Biochemist: How does a small helical binder grip a surface where arginines, charged at the tip but greasy along the stem, lie among aromatic rings and exposed backbone? That is the problem on this peptidase C39 domain-containing protein from Candidatus Terrybacteria.

The target sequence is: MPILPPRYSQYLDIKDKHWRANACGIVVLKTLFDYWGGRKDSLSALIRDGVRRDAYSARRGGWIHAGLVELARSRGFSARAADYASLSFERAFSALRRDLKKGPLIVSVRKDFRPAAGGHLIVLFAVRGNRIFYNEPASRTRRGIRRSAGQKTFAQGWKQRYIVVRPAKRIPKR

The starting minibinder is: DEELLRRLARYFDEEEMAFLREALRHLERADRRGINPNANGVAEFERLFEAFVEQRGDENDFFVPVYELMV

Co-folded model of the target and the binder:
């Protein structure tokens, strides 16, 4: 598997004007699928299937975590949503770090970690020296996909929710 | 290197310096074990810092490449 998640962007890798602005959930899923090396789905195919599964809510303006989990499972991955919004940051972050040891995570944040901003999804792949390192799927440049932020900045905008996607053991078919 | 740390501290706050100190310790240990110190080491960190000072861009133009050296 690669050392770092591939650099995919809503604006660089999607041509449909509507989905360029709205496809963070699909871009972060595709990023993890290709990180683990098991899938060849196009972004457009994943968007169509995510919509078919009601994973995108136009009314709420975002991707539903349970729907993204079901989409990942339909592609043969082990996946789950974690919701620690009721915990202190320290306890939620400890749980996130334990899961991060096993691979990158899809993390639910306020855009650019601004407390008043709308919801967004990023790919967190490391925490070192009180800094987080992540892929920003809304970057308009390939270079700008890789970002870091201080832990205090992250804490301001993290919704204390994330999605785990891992390879699953294949269960033999009957 | 005390002089390098003083130079870094002119540009970066306390939280940022915590990461950079950790990175330098990591790279220093890797250099002691390393076969090719210029590929993964303190020398490359210094080169990245000099480039950052010369071009003076977004802090991510330094922090992300430093992290990439550590992995």
């Amino acid at each position: 598997m690669p050392i770092l998640p591939p650099r995919y962007s809503q604006y660089l890798d999607i041509k449909d004007k509507h989905w360029r602005a709205n496809a963070c959930g699909i871009v972060v899923l595709k990023t993890l699928f290709d990180y683990w090396g098991g899938r060849k789905d196009s972004l457009s195919a994943l968007i169509r299937d995510g919509v078919r599964r009601d994973a995108y809510s136009a009314r709420r303006g975002g991707w539903i975590h349970a729907g993204l989990v079901e989409l990942a499972r339909s592609r043969g991955f082990s996946a789950r949503a974690a919701d620690y919004a009721s915990l202190s940051f320290e306890r939620a972050f400890s749980a996130l770090r334990r899961d991060l040891k096993k691979g990158p995570l899809i993390v639910s944040v306020r855009k650019d970690f601004r407390p008043a901003a709308g919801g967004h999804l990023i790919v967190l792949f490391a925490v070192r020296g009180n800094r987080i390192f992540y892929n920003e799927p809304a970057s308009r440049t390939r270079r700008g996909i890789r970002r870091s932020a201080g832990q205090k900045t992250f804490a301001q905008g993290w919704k204390q929710r994330y999605i785990v996607v891992r390879p699953a053991k294949r269960i033999p078919k009957r | 290197d005390e002089e390098l740390l003083r130079r870094l501290a002119r540009y970066f706050d306390e939280e940022e310096m915590a990461f950079l100190r950790e990175a330098l310790r990591h790279l220093e240990r890797a250099d002691r074990r390393g076969i090719n110190p210029n590929a993964n080491g303190v020398a490359e960190f210094e080169r990245l810092f000099e480039a950052f000072v010369e071009q003076r861009g977004d802090e991510n133009d330094f922090f992300v490449p430093v992290y990439e050296l550590m992995v």

Structural biologist: The structures and every effect on binding here come from prediction, not laboratory measurement. Binder helices 2 and 4 face the target's strands and neighbouring loops. Substituted residues are always the binder's, and their contact partners the target's. Each step is compared with the baseline, the best design so far.

Biochemist: Take A18V, I35T and Y67F. A18 in helix 2 grazes G129, loop residue I35 has no lasting contact, and Y67 in helix 4 lies against F125, A126, R128 and F133. Will the binder engage more strongly?

Structural biologist: Yes, more strongly, the prediction says, so all three enter the baseline. V18 settles onto G129, F67 keeps tyrosine's neighbours, T35 stays clear, and binder E15 gains K152. Better nonpolar packing may explain it, though no substitution can be credited alone.

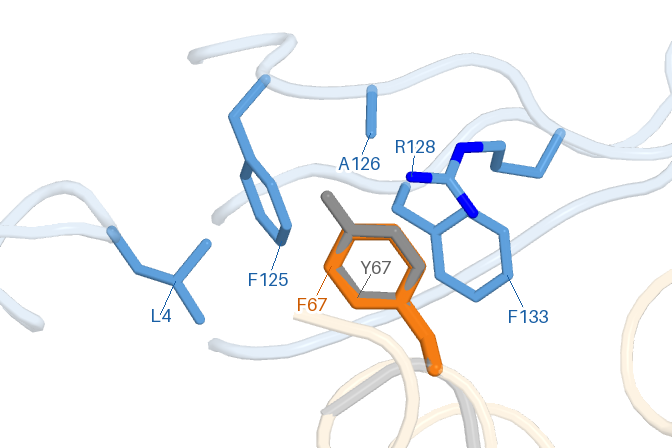
Y67F beside target L4, F125, A126, R128 and F133, with the old side chain gray, the new orange and target residues blue. Throughout, dashed lines are the polar contacts of just the one model drawn; the text follows the consensus of the predictions, so the two can differ.

Biochemist: V64 in helix 4 rests on R146 and R147, and terminal V71 on I3. Would V64I with V71L mature affinity?

Structural biologist: Yes, predicted affinity matures, and both carry forward. I64 additionally reaches F133, and L71 adds L4. Each extra carbon probably buries more hydrophobic surface.

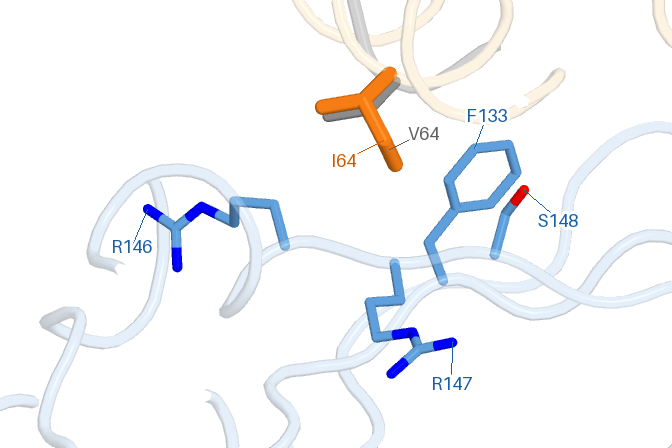
V64I beside target F133, R146, R147 and S148.

Biochemist: E68 in helix 4 brushes R146, while L71 touches I3 and L4. Do E68Y and L71Y improve affinity?

Structural biologist: No, computed affinity drops sharply. Y68 meets M1 and L4 and hydrogen-bonds to R146, while Y71 moves to P2. Losing leucine's fit, or an acid near arginines, may outweigh those gains.

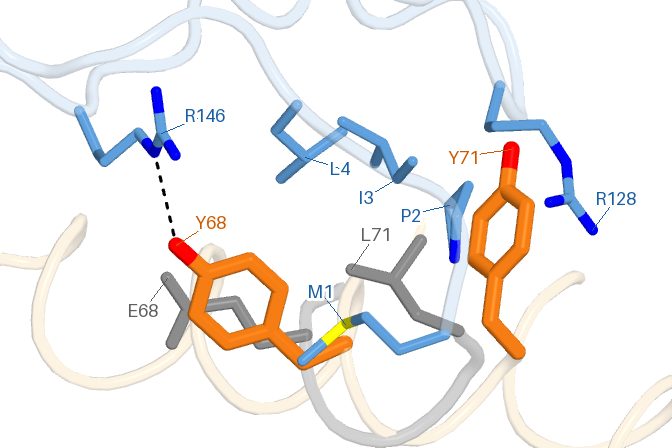
L71Y and E68Y beside target M1, P2, I3, L4, R128 and R146.

Biochemist: F67 sits among L4, F125, A126, R128 and F133, with L71 on I3 and L4. What is the impact of F67Y with L71W?

Structural biologist: Strongly negative, most likely, by the prediction. Y67 loses L4, and W71 trades I3 for P2. This corner may dislike a hydroxyl at 67, a bulky ring at 71, or both.

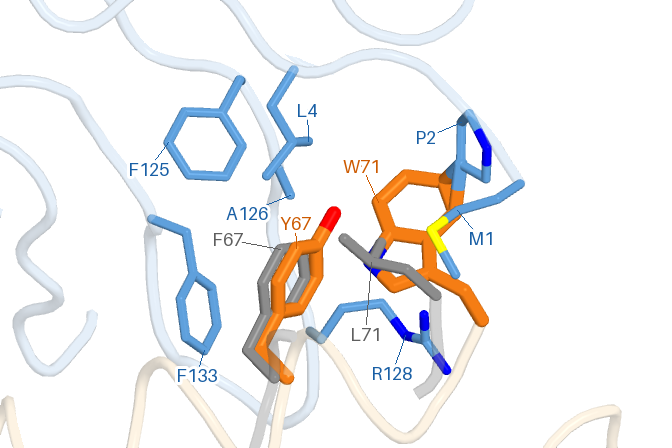
F67Y and L71W beside target M1, P2, L4, F125, A126, R128 and F133.

Biochemist: E15 in helix 2 touches G150 and K152 and hydrogen-bonds to the Q151 and K152 backbone. I64 contacts F133, R146 and R147. Is E15A with I64Y positive, negative or null?

Structural biologist: Negative, with a large predicted loss. A15 holds no stable contact, and the binder shifts. Y64 reaches F125 and hydrogen-bonds to R146 but leaves R147, suggesting that the ring is too large for isoleucine's place.

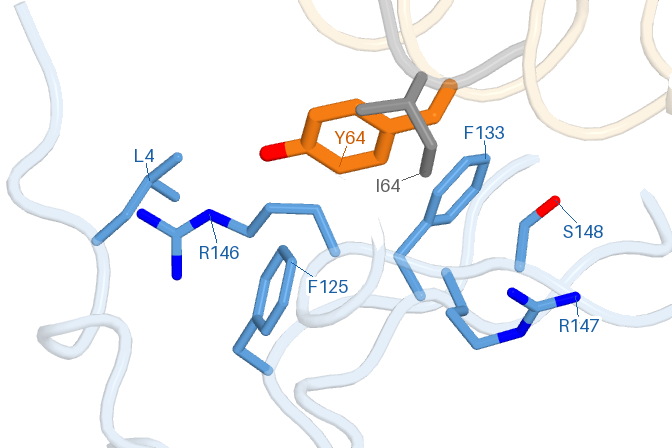
I64Y beside target L4, F125, F133, R146, R147 and S148.

Biochemist: Will V18H, F19L and I64Y strengthen engagement? V18 touches G129 and N130, and I64 lies on F133, R146 and R147. F19 in helix 2 covers R128, G129, R131 and F133, its backbone hydrogen-bonded to G129.

Structural biologist: No, predicted engagement is far weaker. No reliable bound arrangement emerges, so contacts cannot explain it. Reshaping three packing residues together may be too disruptive.

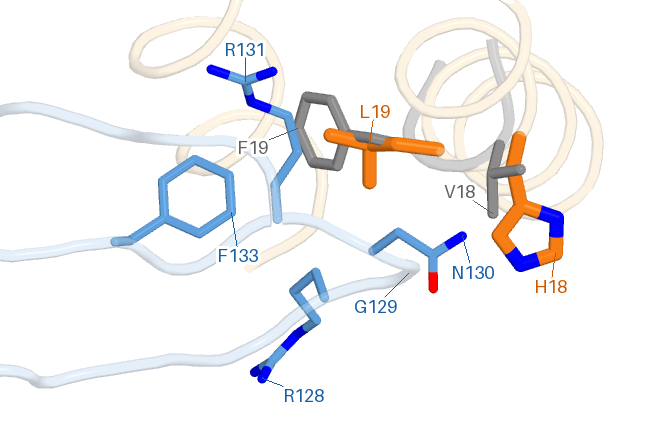
F19L and V18H beside target R128, G129, N130, R131 and F133.

Biochemist: Would E15Y, V18Y and N60S mature affinity? E15 holds G150 through K152, and V18 touches G129 and N130. N60 in helix 4 leans on R147 and hydrogen-bonds to the side chain and backbone of S148.

Structural biologist: No, they severely erode predicted affinity. The binder's placement is uncertain, so I can only speculate that the tyrosines crowd the loops or serine falls short of S148.

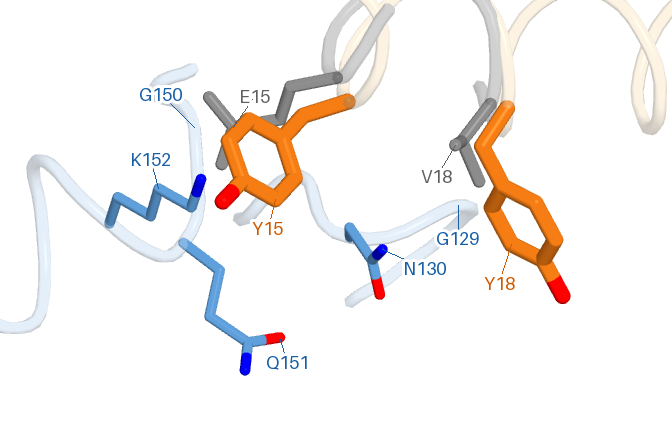
E15Y and V18Y, overlaid on the baseline pose, beside target G129, N130, G150, Q151 and K152.

Biochemist: Do E15N and E16D improve affinity? E15 has those backbone hydrogen bonds, and neighbouring E16 barely reaches R131.

Structural biologist: No, modelled affinity is about steady, and the baseline stays. N15 only skims G129 and K152, while D16 forms a salt bridge with R131. The effects may cancel, or both may be small.

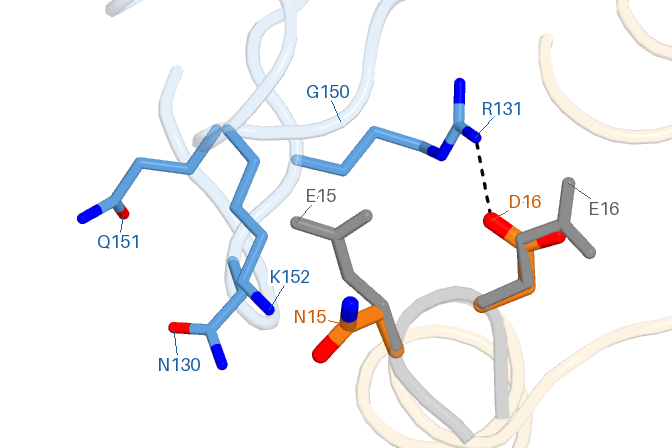
E15N and E16D beside target N130, R131, G150, Q151 and K152.

Biochemist: E22 in helix 2 pairs with R128 and hydrogen-bonds to the G129 backbone, and I64 contacts F133, R146 and R147. How would you describe E22N with I64V?

Structural biologist: Negative for predicted binding, most likely. Shorter, neutral N22 loses both polar interactions, and V64 misses F133. Either loss could be responsible.

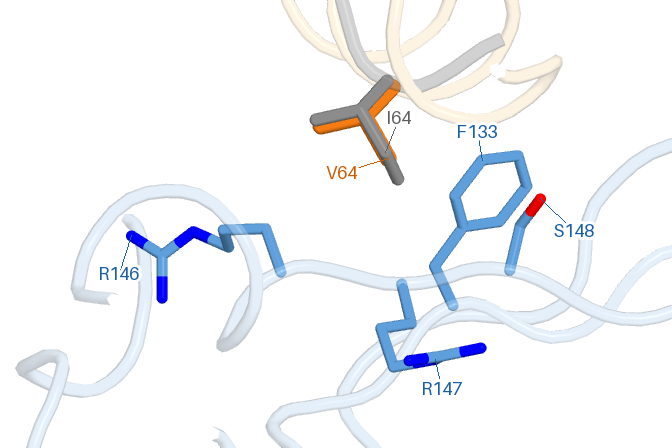
I64V beside target F133, R146, R147 and S148.

Biochemist: Consider N60E and I64S, where N60 grips R147 and S148, and I64 spans F133, R146 and R147. Positive, negative or null?

Structural biologist: Strongly negative, as computed. E60 turns to a salt bridge with R143, binder D61 takes over S148, and S64 retains only R146. Binder V18 and F19 also leave G129. The new charge pair apparently cannot replace the lost packing.

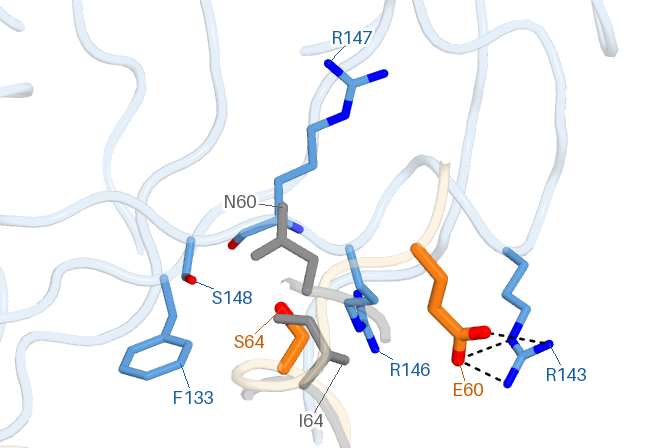
I64S and N60E beside target F133, R143, R146, R147 and S148.

Biochemist: I64 and F67 share F133, with F67 also covering L4, F125, A126 and R128. Will I64Q and F67V strengthen engagement?

Structural biologist: No, the model expects much weaker engagement and finds no dependable placement. Making one residue polar and shrinking the other plausibly dismantles the hydrophobic centre.

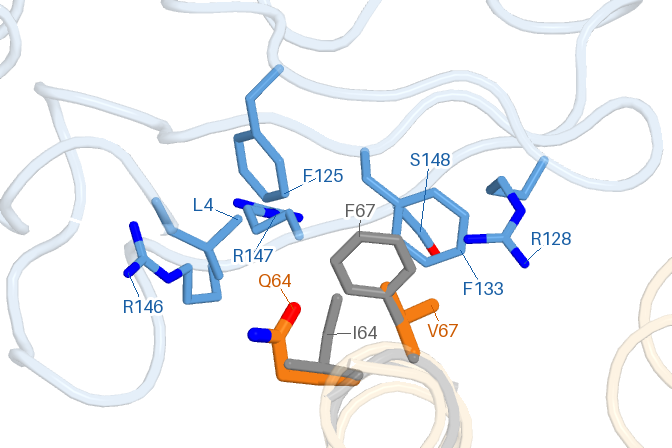
I64Q and F67V, overlaid on the baseline pose, beside target L4, F125, R128, F133, R146, R147 and S148.

Biochemist: With E15 against G150 through K152, and V18 on G129 and N130, would E15I and V18T mature affinity?

Structural biologist: No, they erode predicted affinity. I15 makes only glancing contacts, and its side chain cannot hydrogen-bond. T18 keeps valine's neighbours but brings a hydroxyl that may be costly to bury.

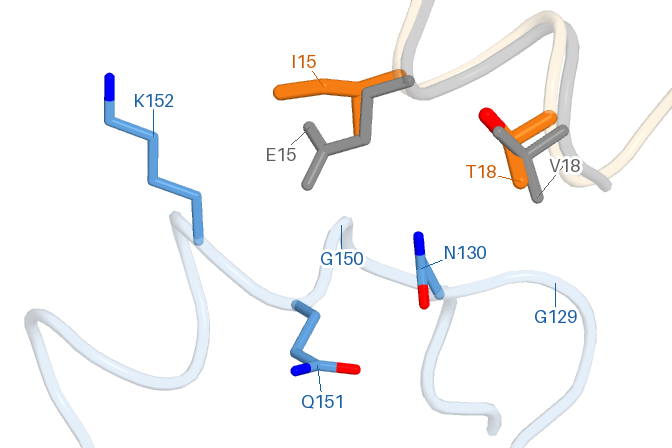
E15I and V18T beside target G129, N130, G150, Q151 and K152.

Biochemist: F63 in helix 4 lies along R131, and F67 covers the patch around F125 and F133. Do F63Y and F67V improve affinity?

Structural biologist: No, expected affinity drops. Y63 still meets R131, but V67 keeps only F133, and binder E22 loses its R128 salt bridge. Binder E68, M70 and L71 pick up L4, R128 and F125 respectively, seemingly without replacing the ring.

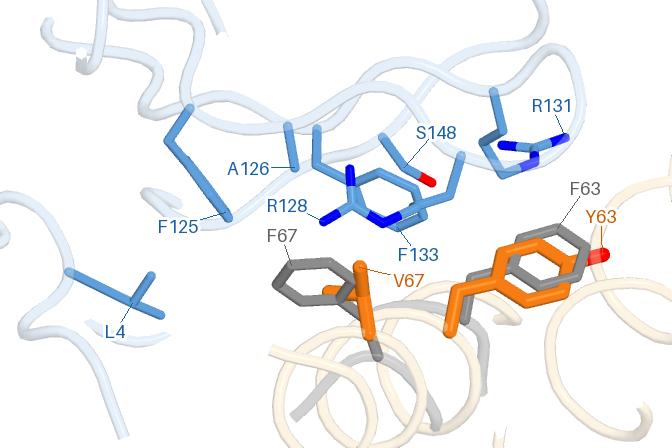
F67V and F63Y beside target L4, F125, A126, R128, R131, F133 and S148.

Biochemist: What is the impact of E15R with I64V, given E15's bonds to Q151 and K152, and I64's reach to F133?

Structural biologist: Very negative for computed binding, most likely. R15 just grazes N130 and K152, and V64 again misses F133. Positive charge near K152 may add repulsion to the poorer packing.

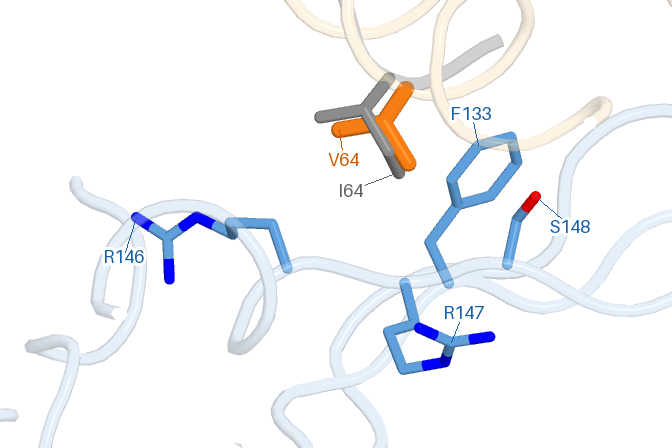
I64V beside target F133, R146, R147 and S148.

Biochemist: Take I64V and F67A, at the two residues that meet over F133. Positive, negative or null?

Structural biologist: Negative, by a wide predicted margin. V64 keeps isoleucine's partners here, but A67 touches only F133. Binder E15 gains N130 and R131, while V18 and F19 leave G129. Removing the ring may unsettle both helices.

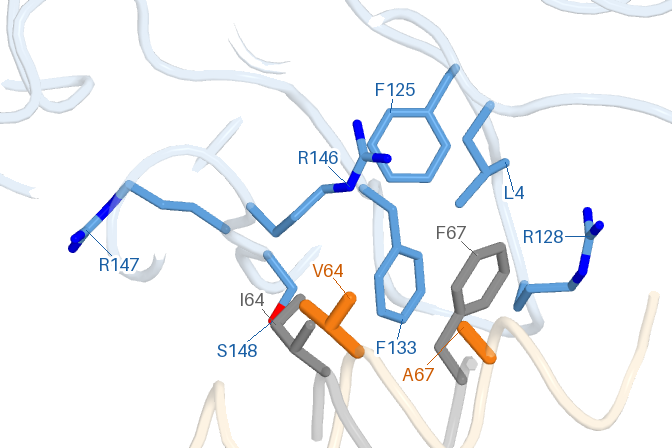
I64V and F67A beside target L4, F125, R128, F133, R146, R147 and S148.

Biochemist: V18 rests on G129 and N130, and I64 on F133, R146 and R147. Will V18A and I64L strengthen engagement?

Structural biologist: No, modelled engagement is much weaker. A18 scarcely reaches G129, and binder F19 stops packing there. L64 keeps the same partners, so the contacts point toward the loop, although leucine's different branching could matter.

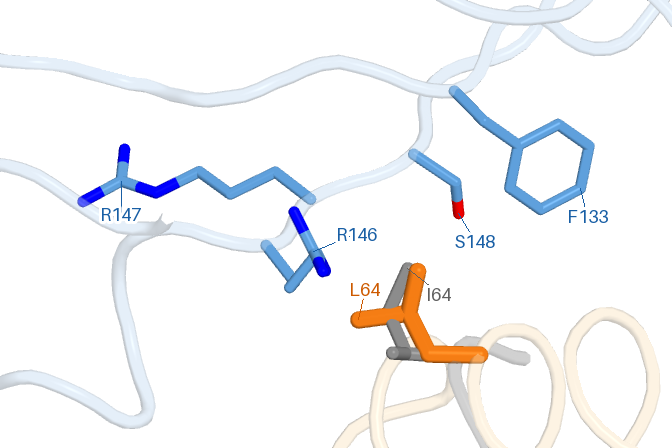
I64L beside target F133, R146, R147 and S148.

Biochemist: Would E15D and P65A mature affinity? E15 holds G150 through K152, and P65 in helix 4 has no persistent target contact.

Structural biologist: Yes, predicted affinity matures, and both join the baseline. D15 only brushes G129 and K152, so glutamate's hydrogen bonds appear dispensable. A65 stays clear, but binder D61 gains R143, E68 pairs with R7, and N60 exchanges the S148 side chain for the R146 backbone. Replacing proline may regularize helix 4, though its contribution is not isolated.

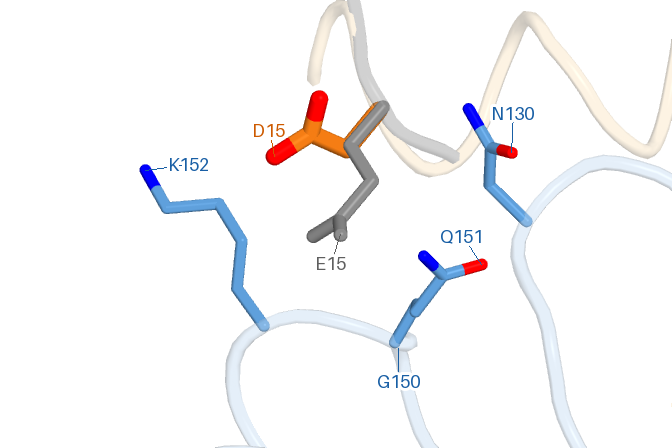
E15D beside target N130, G150, Q151 and K152.

Biochemist: Which design is best overall?

Structural biologist: That one, carrying E15D, A18V, I35T, V64I, P65A, Y67F and V71L. It is predicted to bind far better than the start, with a confidently modelled interface.

Its sequence is: DEELLRRLARYFDEDEMVFLREALRHLERADRRGTNPNANGVAEFERLFEAFVEQRGDENDFFIAVFELML

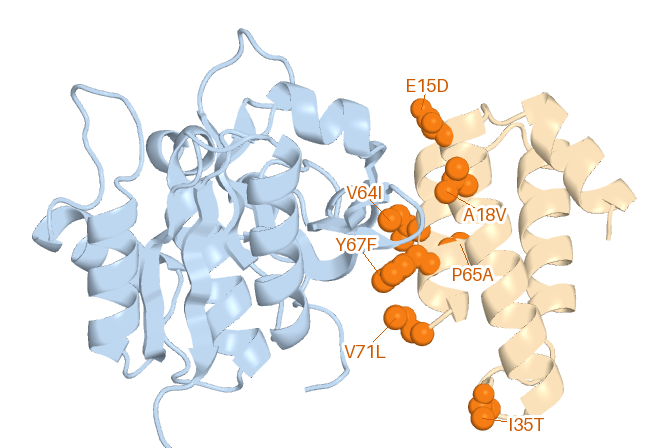
The final complex, with the target pale blue, the binder pale orange and side chains differing from the start as orange spheres.

Biochemist: What does this target want from a binder?

Structural biologist: The predictions favor a hydrophobic centre, with binder F19, I64 and F67 around target F133, F63 along R131, V18 against the G129 loop and L71 on L4. Around it, they favor acids at binder 22, 61 and 68, facing R128, R143 and R7, and N60 hydrogen-bonding to target backbone. Aspartate at 15 with alanine at 65 also suits.

They disfavor designs that shrink 67, replace isoleucine at 64 or valine at 18, put large rings at 71, or make 15 hydrophobic or positive. Since substitutions always came in groups, these preferences are inferences, but added polar contacts repeatedly fail to rescue designs with disturbed packing.